Scientist: The target is phosphopantetheine-binding protein: MDDAVLTAIRGSVLVVLPEVDPDRVTEDVSLTDLGANSIDRVDVVTMTMDELGISLSVTDFADVSDIGSLARLLRRHTP
The starting antibody Fv is: VH: EVQLVESGGGVVQPGRSLRLSCAASEFTFSSHNMHWVRQAPGKGLEWVALIKYVNDKKYYADSVKGRFTISRDNSKNTLYLQMNSLRAEDTAVYYCARVTGGERIFSDALDVWGQGTTVTVSS VL: EIVMTQSPAFMSATPGDKVNISCKASQDIIFFLNWYQQKPGEAAIFIIQEAAFLAPGISPRFSGSGYGTDFTLTINNIESEDAAYYFCLQDFTDVHTFGGGTKVEIK

A model of the two together, with the target as the first chain:
């Protein structure tokens, strides 16, 4: 079951990487696993943050490696 | 320990071909993007090629594009570099390198390097 | 290809010095800049990623800074084992490029 944060991440992934099978966008998968390059990874994160109204710096992502950990970080910063 | 071991170097004449191998051990090879990097005698490092583990998408430096082909065989935990139409300026030590396993979401650091194999292209 | 320009090409330092090495990109690469150390006859080792983040097991005497086009590697309290070539590498695009390198010698 996707919450608002996972829905936003999934939507951003499909915009940035339109050839990705939506069923592959799961919490245990990294953006690199989905074929994202460095720029794609920034684009997914910034697009998602823009949608959720969140503003974070690079240092906030120290423990982020996959979609699950990205979602957990972003949930902590949504009202 | 995580290891990368290059092989297949040697002395070849210009215009000839050579295939390098990079044997990987002690990590899940199929889950890492892989690179080739070379260093001409007395010179700096030059990036050569990248192969991604997700779709085998490949990228090359302009200096080798059209002549070199990067590939991988996940069943053998081996990375390859097929070098065709070799030139004197291809003389170098060739290193394979592994991209980190995603400890940082944004960067593709080369965290493990092999010790290199030497290719000499001379008449 | 994105051109990475390192300066100086050579430097000599005394143990205990603070050393700065510059790396400049031909276009904005945000923070997609890594640093590598290579001792003579050896493969390179990874020391800094994302412009500023120290690699595991690397001495905290090494630090990195920069954003956009201008990046710096700093070696505090330099020691004799730090004598090496230092290279920056941009990973902003899938086509990567190294800087020309900086040779650091210790007196």
């Amino acid at each position: 079951m996707d919450d608002a944060v996972l829905t936003a991440i999934r939507g951003s992934v499909l915009v940035v990487l339109p050839e990705v099978d939506p069923d592959r966008v799961t919490e245990d998968v990294s953006l690199t696993d989905l074929g994202a390059n460095s720029i794609d990874r920034v684009d997914v994160v910034t697009m998602t943050m823009d949608e959720l109204g969140i503003s974070l710096s690079v240092t906030d992502f120290a423990d982020v490696s996959d979609i699950g950990s990205l979602a957990r970080l972003l949930r902590r910063h949504t009202p | 320990e995580v290891q990368l071991v290059e092989s297949g170097g040697g002395v070849v004449q210009p215009g000839r071909s050579l295939r390098l191998s990079c044997a990987a051990s002690e990590f899940t090879f199929s889950s890492h993007n892989m690179h080739w990097v070379r260093q001409a005698p007395g010179k700096g490092l030059e990036w050569v090629a990248l192969i991604k583990y997700v779709n085998d998408k490949k990228y090359y430096a302009d200096s080798v594009k059209g002549r070199f082909t990067i590939s991988r065989d996940n069943s053998k935990n081996t990375l390859y570099l097929q070098m065709n139409s070799l030139r004197a300026e291809d003389t170098a030590v060739y290193y394979c390198a592994r991209v980190t396993g995603g400890e940082r979401i944004f960067s593709d650091a080369l965290d493990v390097w092999g010790q290199g194999t030497t290719v000499t292209v001379s008449s | 290809e994105i051109v990475m320009t390192q300066s100086p090409a050579f430097m000599s330092a005394t143990p205990g010095d603070k050393v700065n090495i510059s790396c400049k990109a031909s276009q904005d690469i945000i923070f997609f800049l890594n640093w590598y150390q290579q001792k003579p006859g050896e493969a390179a080792i990874f020391i800094i990623q994302e412009a500023a983040f120290l690699a595991p097991g690397i001495s905290p005497r090494f630090s990195g800074s920069g954003y956009g086009t201008d990046f710096t590697l700093t070696i505090n309290n330099i020691e004799s084992e730090d004598a090496a070539y230092y290279f920056c590498l941009q990973d902003f695009t899938d086509v990567h490029t190294f800087g020309g390198g900086t040779k650091v010698e210790i007196k």

Colleague: Every structure and binding effect here is a computational prediction, not a measurement.

Scientist: Numbering sequentially along each chain, the first trial changes V to P at heavy position 54 and F to W at light position 31. The valine packs against target D33 and G35, the phenylalanine against target V58. Does the pair leave binding intact?

Colleague: No, predicted binding is severely impaired, and no reliable pose emerges. Proline may distort the loop, or tryptophan may be too bulky; the pairing leaves both possible.

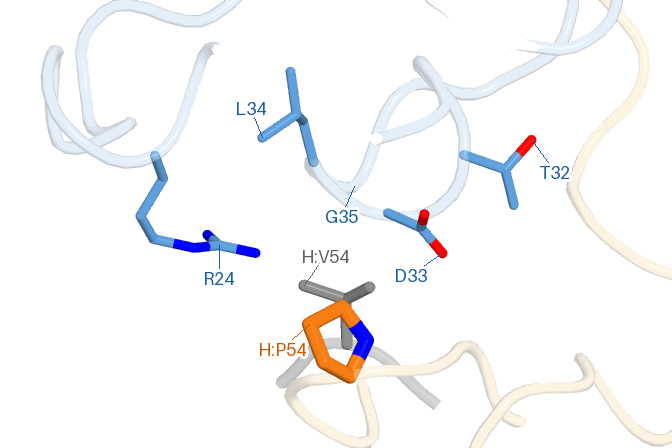
Heavy V to P at position 54, overlaid on the earlier pose near target D33 and G35, with the old side chain gray, the new orange and the target blue. The close-ups each come from a single predicted structure, whose polar contacts are dashed; the text goes by what most predictions agree on, which may be fewer bonds.

Scientist: Heavy I105, in CDR-H3, contacts target L31, F61 and V64, and its backbone hydrogen-bonds to target R41 and V64. Could I to T there boost predicted affinity?

Colleague: No, it is predicted to reduce binding sharply. The placement becomes uncertain, perhaps because a smaller, polar side chain fills that hydrophobic patch poorly.

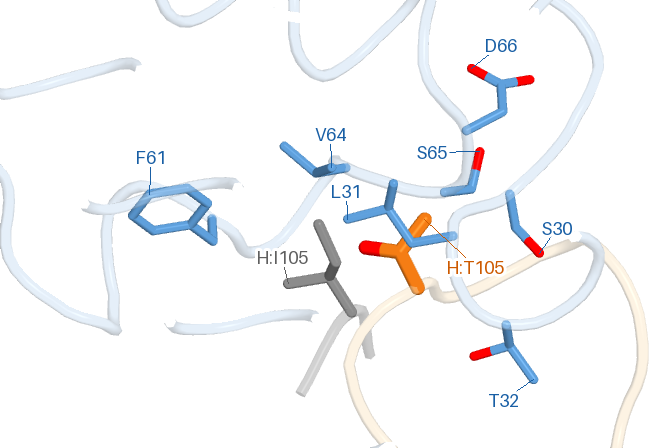
Heavy I to T at position 105, near target L31, F61 and V64.

Scientist: Heavy Y53 rests against target T32 and D33, with hydrogen bonds to D33 that include its backbone. Does Y to R strengthen or weaken the complex?

Colleague: It greatly weakens the modelled complex, leaving no dependable pose. Arginine could pair with aspartate, but apparently cannot replace the ring's packing and hydrogen-bond geometry.

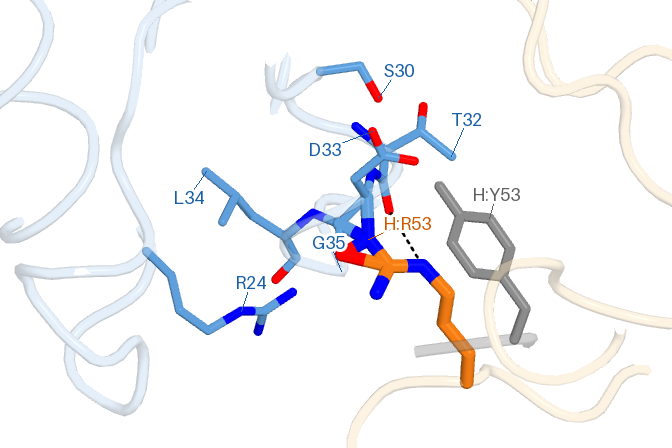
Heavy Y to R at position 53, near target T32 and D33.

Scientist: Heavy F106 lies against target R41, V42, V45 and F61, and its backbone bonds to R41. Does binding survive F to K?

Colleague: No, predicted binding falls steeply, with no trustworthy pose. A positive charge probably suits neither the hydrophobic surface nor the neighboring arginine.

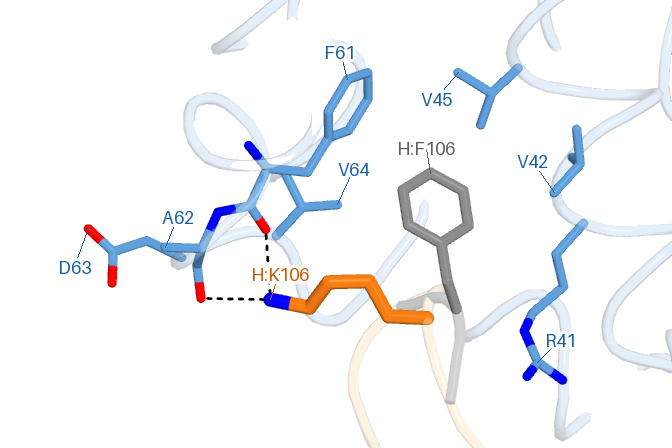
Heavy F to K at position 106, near target R41, V42, V45 and F61.

Scientist: Could F to L at that same heavy position 106 raise predicted affinity?

Colleague: No, it is expected to lower it. Leucine contacts target R41, V42 and V58, but misses V45 and F61 and loses the backbone bond. Hydrophobicity alone seems insufficient without the ring's reach.

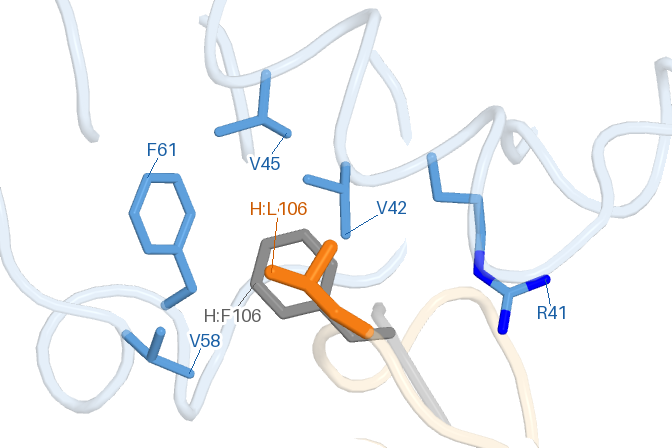
Heavy F to L at position 106, near target R41, V42 and V58.

Scientist: Light D94, in CDR-L3, hydrogen-bonds to target N37. Does D to N strengthen or weaken the complex?

Colleague: It weakens it greatly in the prediction, and the pose is unresolved. Asparagine has a similar shape, so the negative charge or the pair of acceptor oxygens may matter.

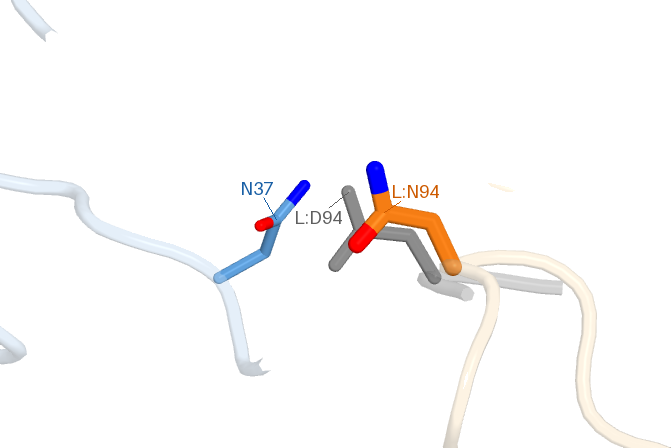
Light D to N at position 94, overlaid on the earlier pose beside target N37.

Scientist: Take R to L at heavy position 104 with D to G at light position 94. The arginine only grazes target V58, A62 and V64; the aspartate bonds to target N37. Is binding preserved?

Colleague: No, it is predicted to suffer badly, without a credible pose. Losing the aspartate could explain that, but this trial cannot separate the edits.

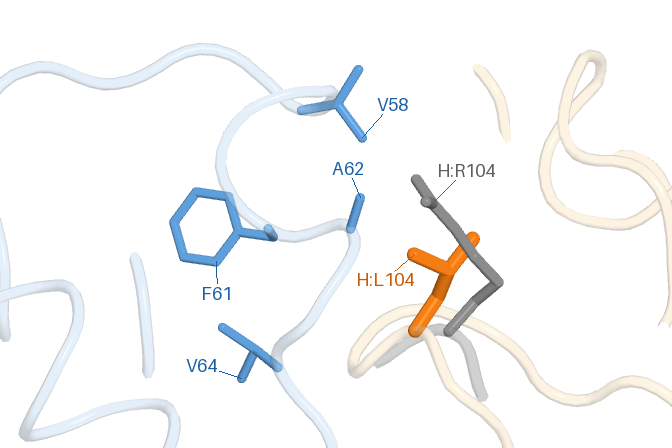
Heavy R to L at position 104, near target V58, A62 and V64.

Scientist: Could F to V at heavy position 106, where the ring covers target V42, V45 and F61, boost predicted binding?

Colleague: No, it is expected to reduce it. Valine packs only against target V58. Heavy E103 gains contact with target S65, but heavy I105 loses target L31 and its backbone bond to V64. The ring may help seat its neighbor too.

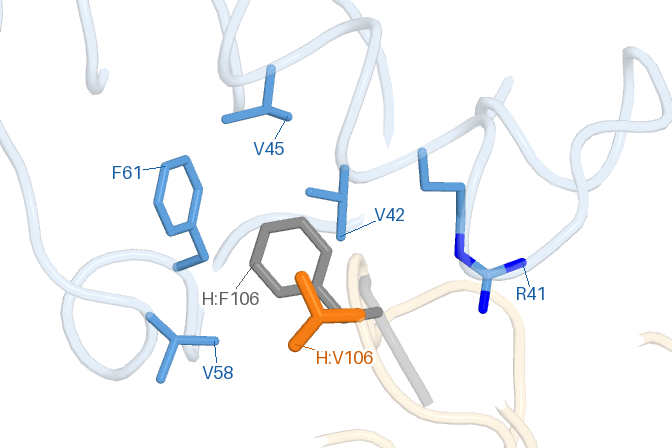
Heavy F to V at position 106, near target V42, V45, V58 and F61.

Scientist: Does D to L at light position 94, target N37's partner, strengthen or weaken the complex?

Colleague: The computed complex is much weaker, with no settled pose. Leucine's side chain cannot hydrogen-bond, a plausible handicap beside an asparagine.

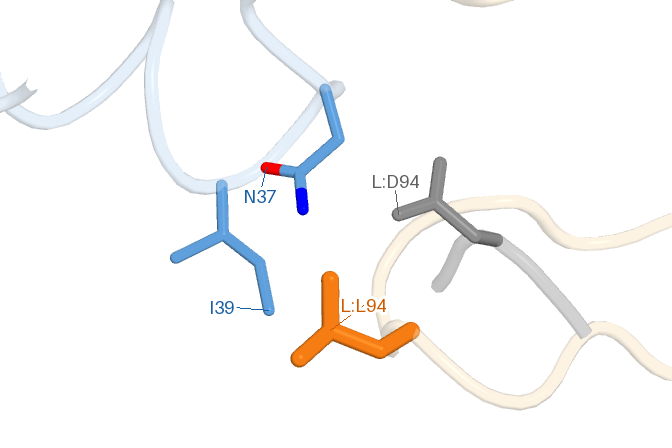
Light D to L at position 94, near target N37 and I39.

Scientist: Does D to G alone at that light position leave binding intact?

Colleague: No, predicted binding drops heavily and the pose is again uncertain. This edit suffices to account for the earlier paired result, leaving the heavy position 104 leucine unjudged. Amide, hydrocarbon and no side chain all fall short, suggesting a need for the carboxylate.

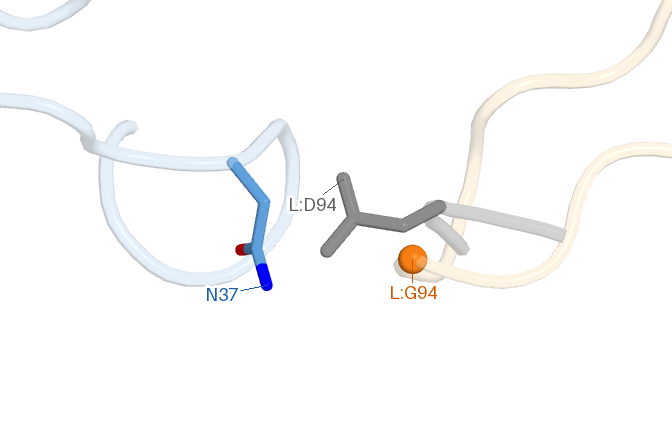
Light D to G at position 94, beside target N37.

Scientist: Light T93 has no consistent target contact. Could T to N there boost predicted affinity?

Colleague: Yes, it is expected to, and this becomes the running best. Asparagine brushes target N37 and S38, while light F32 gains packing against target I39. So slight a direct contact suggests the benefit comes from how the loops settle.

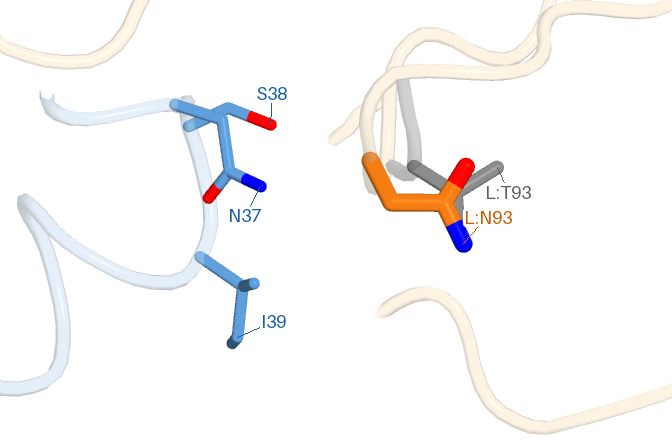
Light T to N at position 93, near target N37, S38 and I39.

Scientist: With that edit retained, heavy F106 contacts target R41, V42, V45, V58 and F61. Does F to K now strengthen or weaken the complex?

Colleague: It weakens the modelled complex, though this time a pose emerges. Lysine makes a backbone bond to target R41, as does heavy R104, but the ring's packing disappears. Heavy I105 loses target L31 and its bond to V64, as with valine, again suggesting the ring supports the loop.

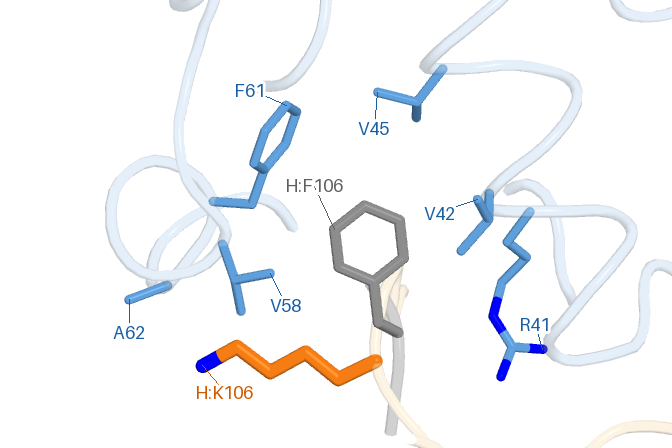
Heavy F to K at position 106, near target R41, V42, V58 and F61.

Scientist: Light D91 hydrogen-bonds through its backbone to target S38. Does D to E leave binding intact?

Colleague: Yes, and predicted binding improves, so it joins the running best. Glutamate keeps that bond and adds a side-chain bond to S38, presumably through its longer reach. Heavy S107 gains a backbone bond to target R41 as heavy I105 loses one. Packing also lapses between heavy F106 and target R41, and between light F32 and target I39.

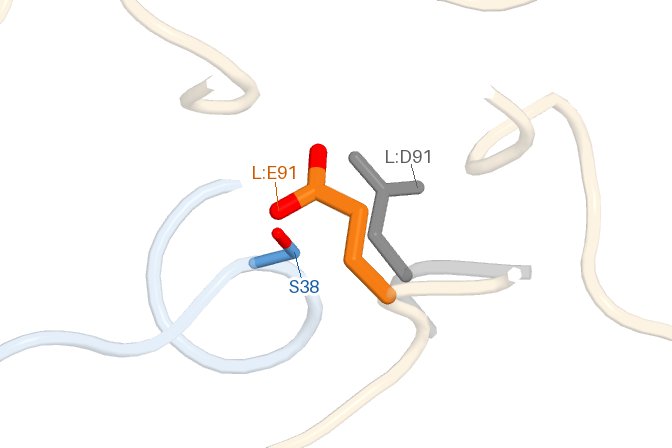
Light D to E at position 91, beside target S38.

Scientist: Could N to R at heavy position 55, with F to L at light position 32, raise predicted affinity? The asparagine has no regular contact; the phenylalanine meets target S38 and V42.

Colleague: Yes, computed affinity rises, and both enter the running best. Arginine just reaches target E19, while leucine contacts target S38, I39 and V42. Light I30 gains target V42, and the heavy R104 and I105 backbones bond to target R41, although light E91 loses its side-chain bond. Charge attraction or a closer fit could contribute; neither edit is isolated.

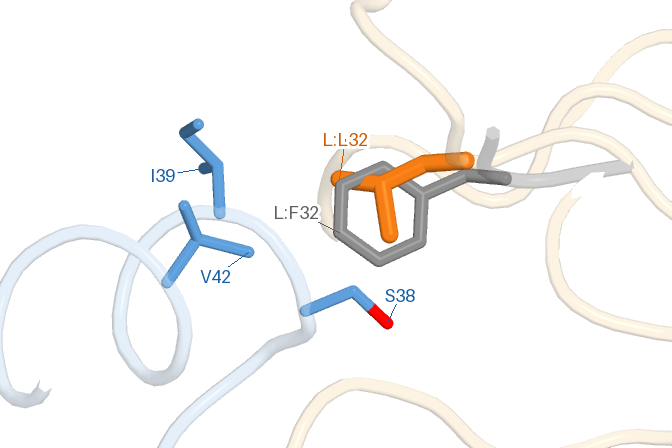
Light F to L at position 32, near target S38, I39 and V42.

Scientist: Heavy R104 now has that backbone bond, and light F31 packs against target V42 and V58. Does R to G at the first, with F to L at the second, strengthen or weaken the complex?

Colleague: It weakens it substantially in the prediction. Glycine has no lasting contact, and leucine keeps only target V58. Heavy F106 gains contacts with target S38 and R41, but heavy I105 loses target L31, S65 and its bond to V64. A looser loop or the missing ring could be responsible.

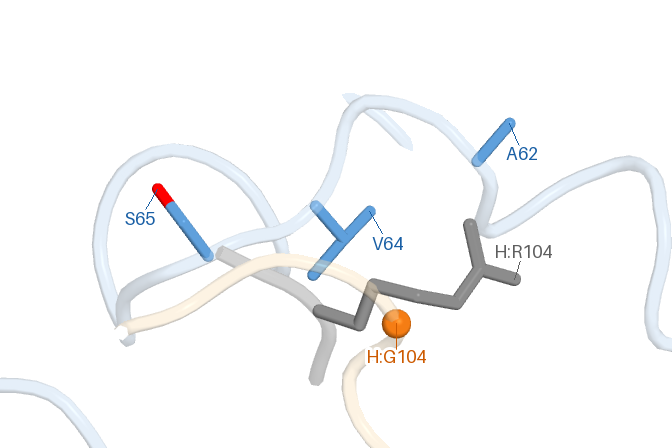
Heavy R to G at position 104, near target A62, V64 and S65.

Scientist: Does binding withstand F to S at heavy position 106 with D to Q at heavy position 108? The ring covers target V42, V45, V58 and F61; the aspartate forms a salt bridge with target R41.

Colleague: No, predicted binding deteriorates severely, with no convincing pose. Hydrophobic bulk and a charge pair vanish together, so their shares are unknown.

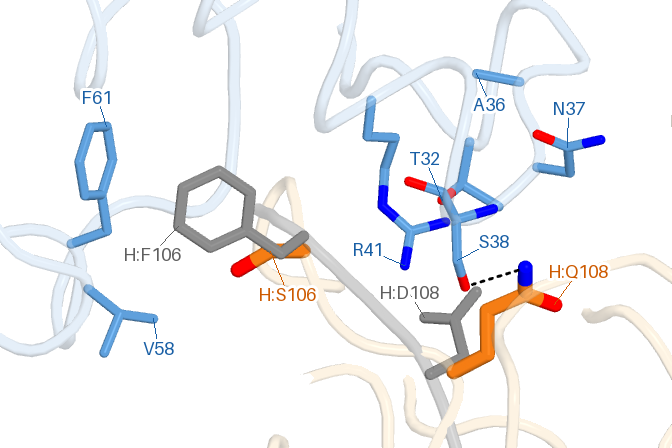
Heavy F to S at position 106 and D to Q at position 108, near target R41, V58 and F61.

Scientist: Could E to L at heavy position 103, with L to P at light position 32, boost predicted affinity? The glutamate skims target V64 and S65; the leucine contacts target S38, I39 and V42.

Colleague: No, it is expected to fall sharply. The new leucine only brushes target S65, and proline keeps only target S38. Heavy R55 and R104 gain bonds to target E19 and F61 respectively, but heavy Y53 and V54 lose contacts around target T32 and D33. Proline's lost packing may shift the pose, though either edit could contribute.

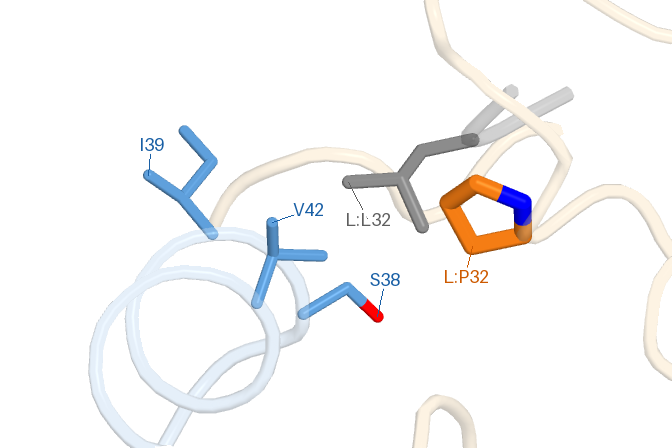
Light L to P at position 32, near target S38, I39 and V42.

Scientist: Light F53 rests against target V58 and T59. Does F to Q strengthen or weaken the complex?

Colleague: Neither: predicted binding stays about level, and the running best stands. Glutamine merely grazes target T59, so this ring's packing seems dispensable.

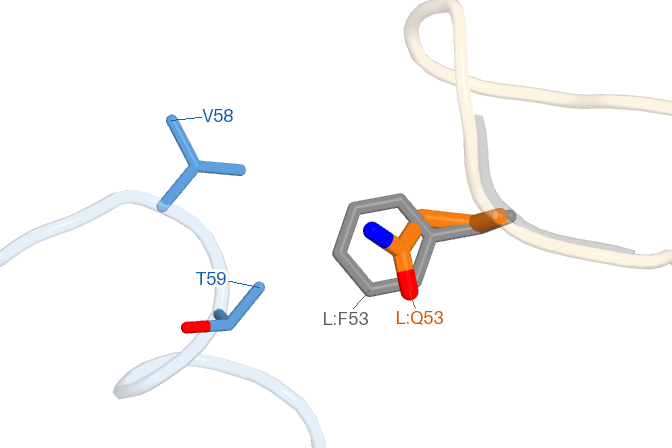
Light F to Q at position 53, near target V58 and T59.

Scientist: Which design is best overall?

Colleague: The one with N to R at heavy position 55, and F to L, D to E and T to N at light positions 32, 91 and 93. It is predicted to bind far better than the start, with a confidently modelled interface: VH: EVQLVESGGGVVQPGRSLRLSCAASEFTFSSHNMHWVRQAPGKGLEWVALIKYVRDKKYYADSVKGRFTISRDNSKNTLYLQMNSLRAEDTAVYYCARVTGGERIFSDALDVWGQGTTVTVSS VL: EIVMTQSPAFMSATPGDKVNISCKASQDIIFLLNWYQQKPGEAAIFIIQEAAFLAPGISPRFSGSGYGTDFTLTINNIESEDAAYYFCLQEFNDVHTFGGGTKVEIK

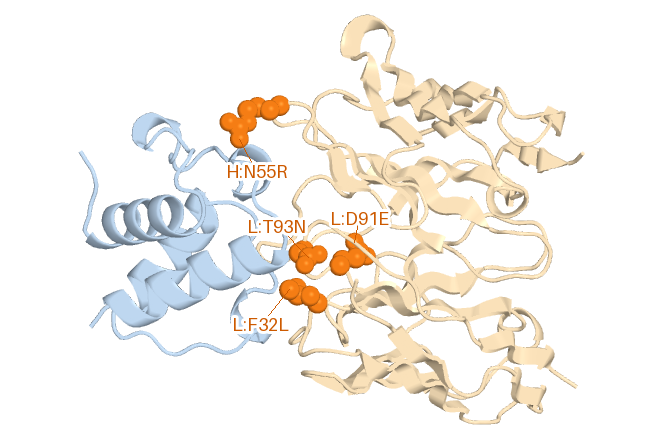
The whole final complex, with the target pale blue, the binder pale orange and the changed side chains as orange spheres.

Scientist: What does this target want from a binder?

Colleague: The predictions favor a hydrophobic center: isoleucine at heavy 105 against target L31, F61 and V64, and phenylalanine at heavy 106 across target V42, V45, V58 and F61. Around it, they favor tyrosine at heavy 53 for target T32 and D33, and aspartate at light 94 for target N37. Heavy D108 and nearby backbone groups hold target R41, though that salt bridge is never tested alone.

Predicted gains come from light N93 and E91 beside target N37 and S38, and from light L32 together with heavy R55. Light 53 tolerates glutamine. The predictions argue against smaller or charged residues at the center, arginine at heavy 53 and removing the carboxylate at light 94. Proline and glycine edits elsewhere in the contact loops also look risky, although that evidence comes only from paired edits.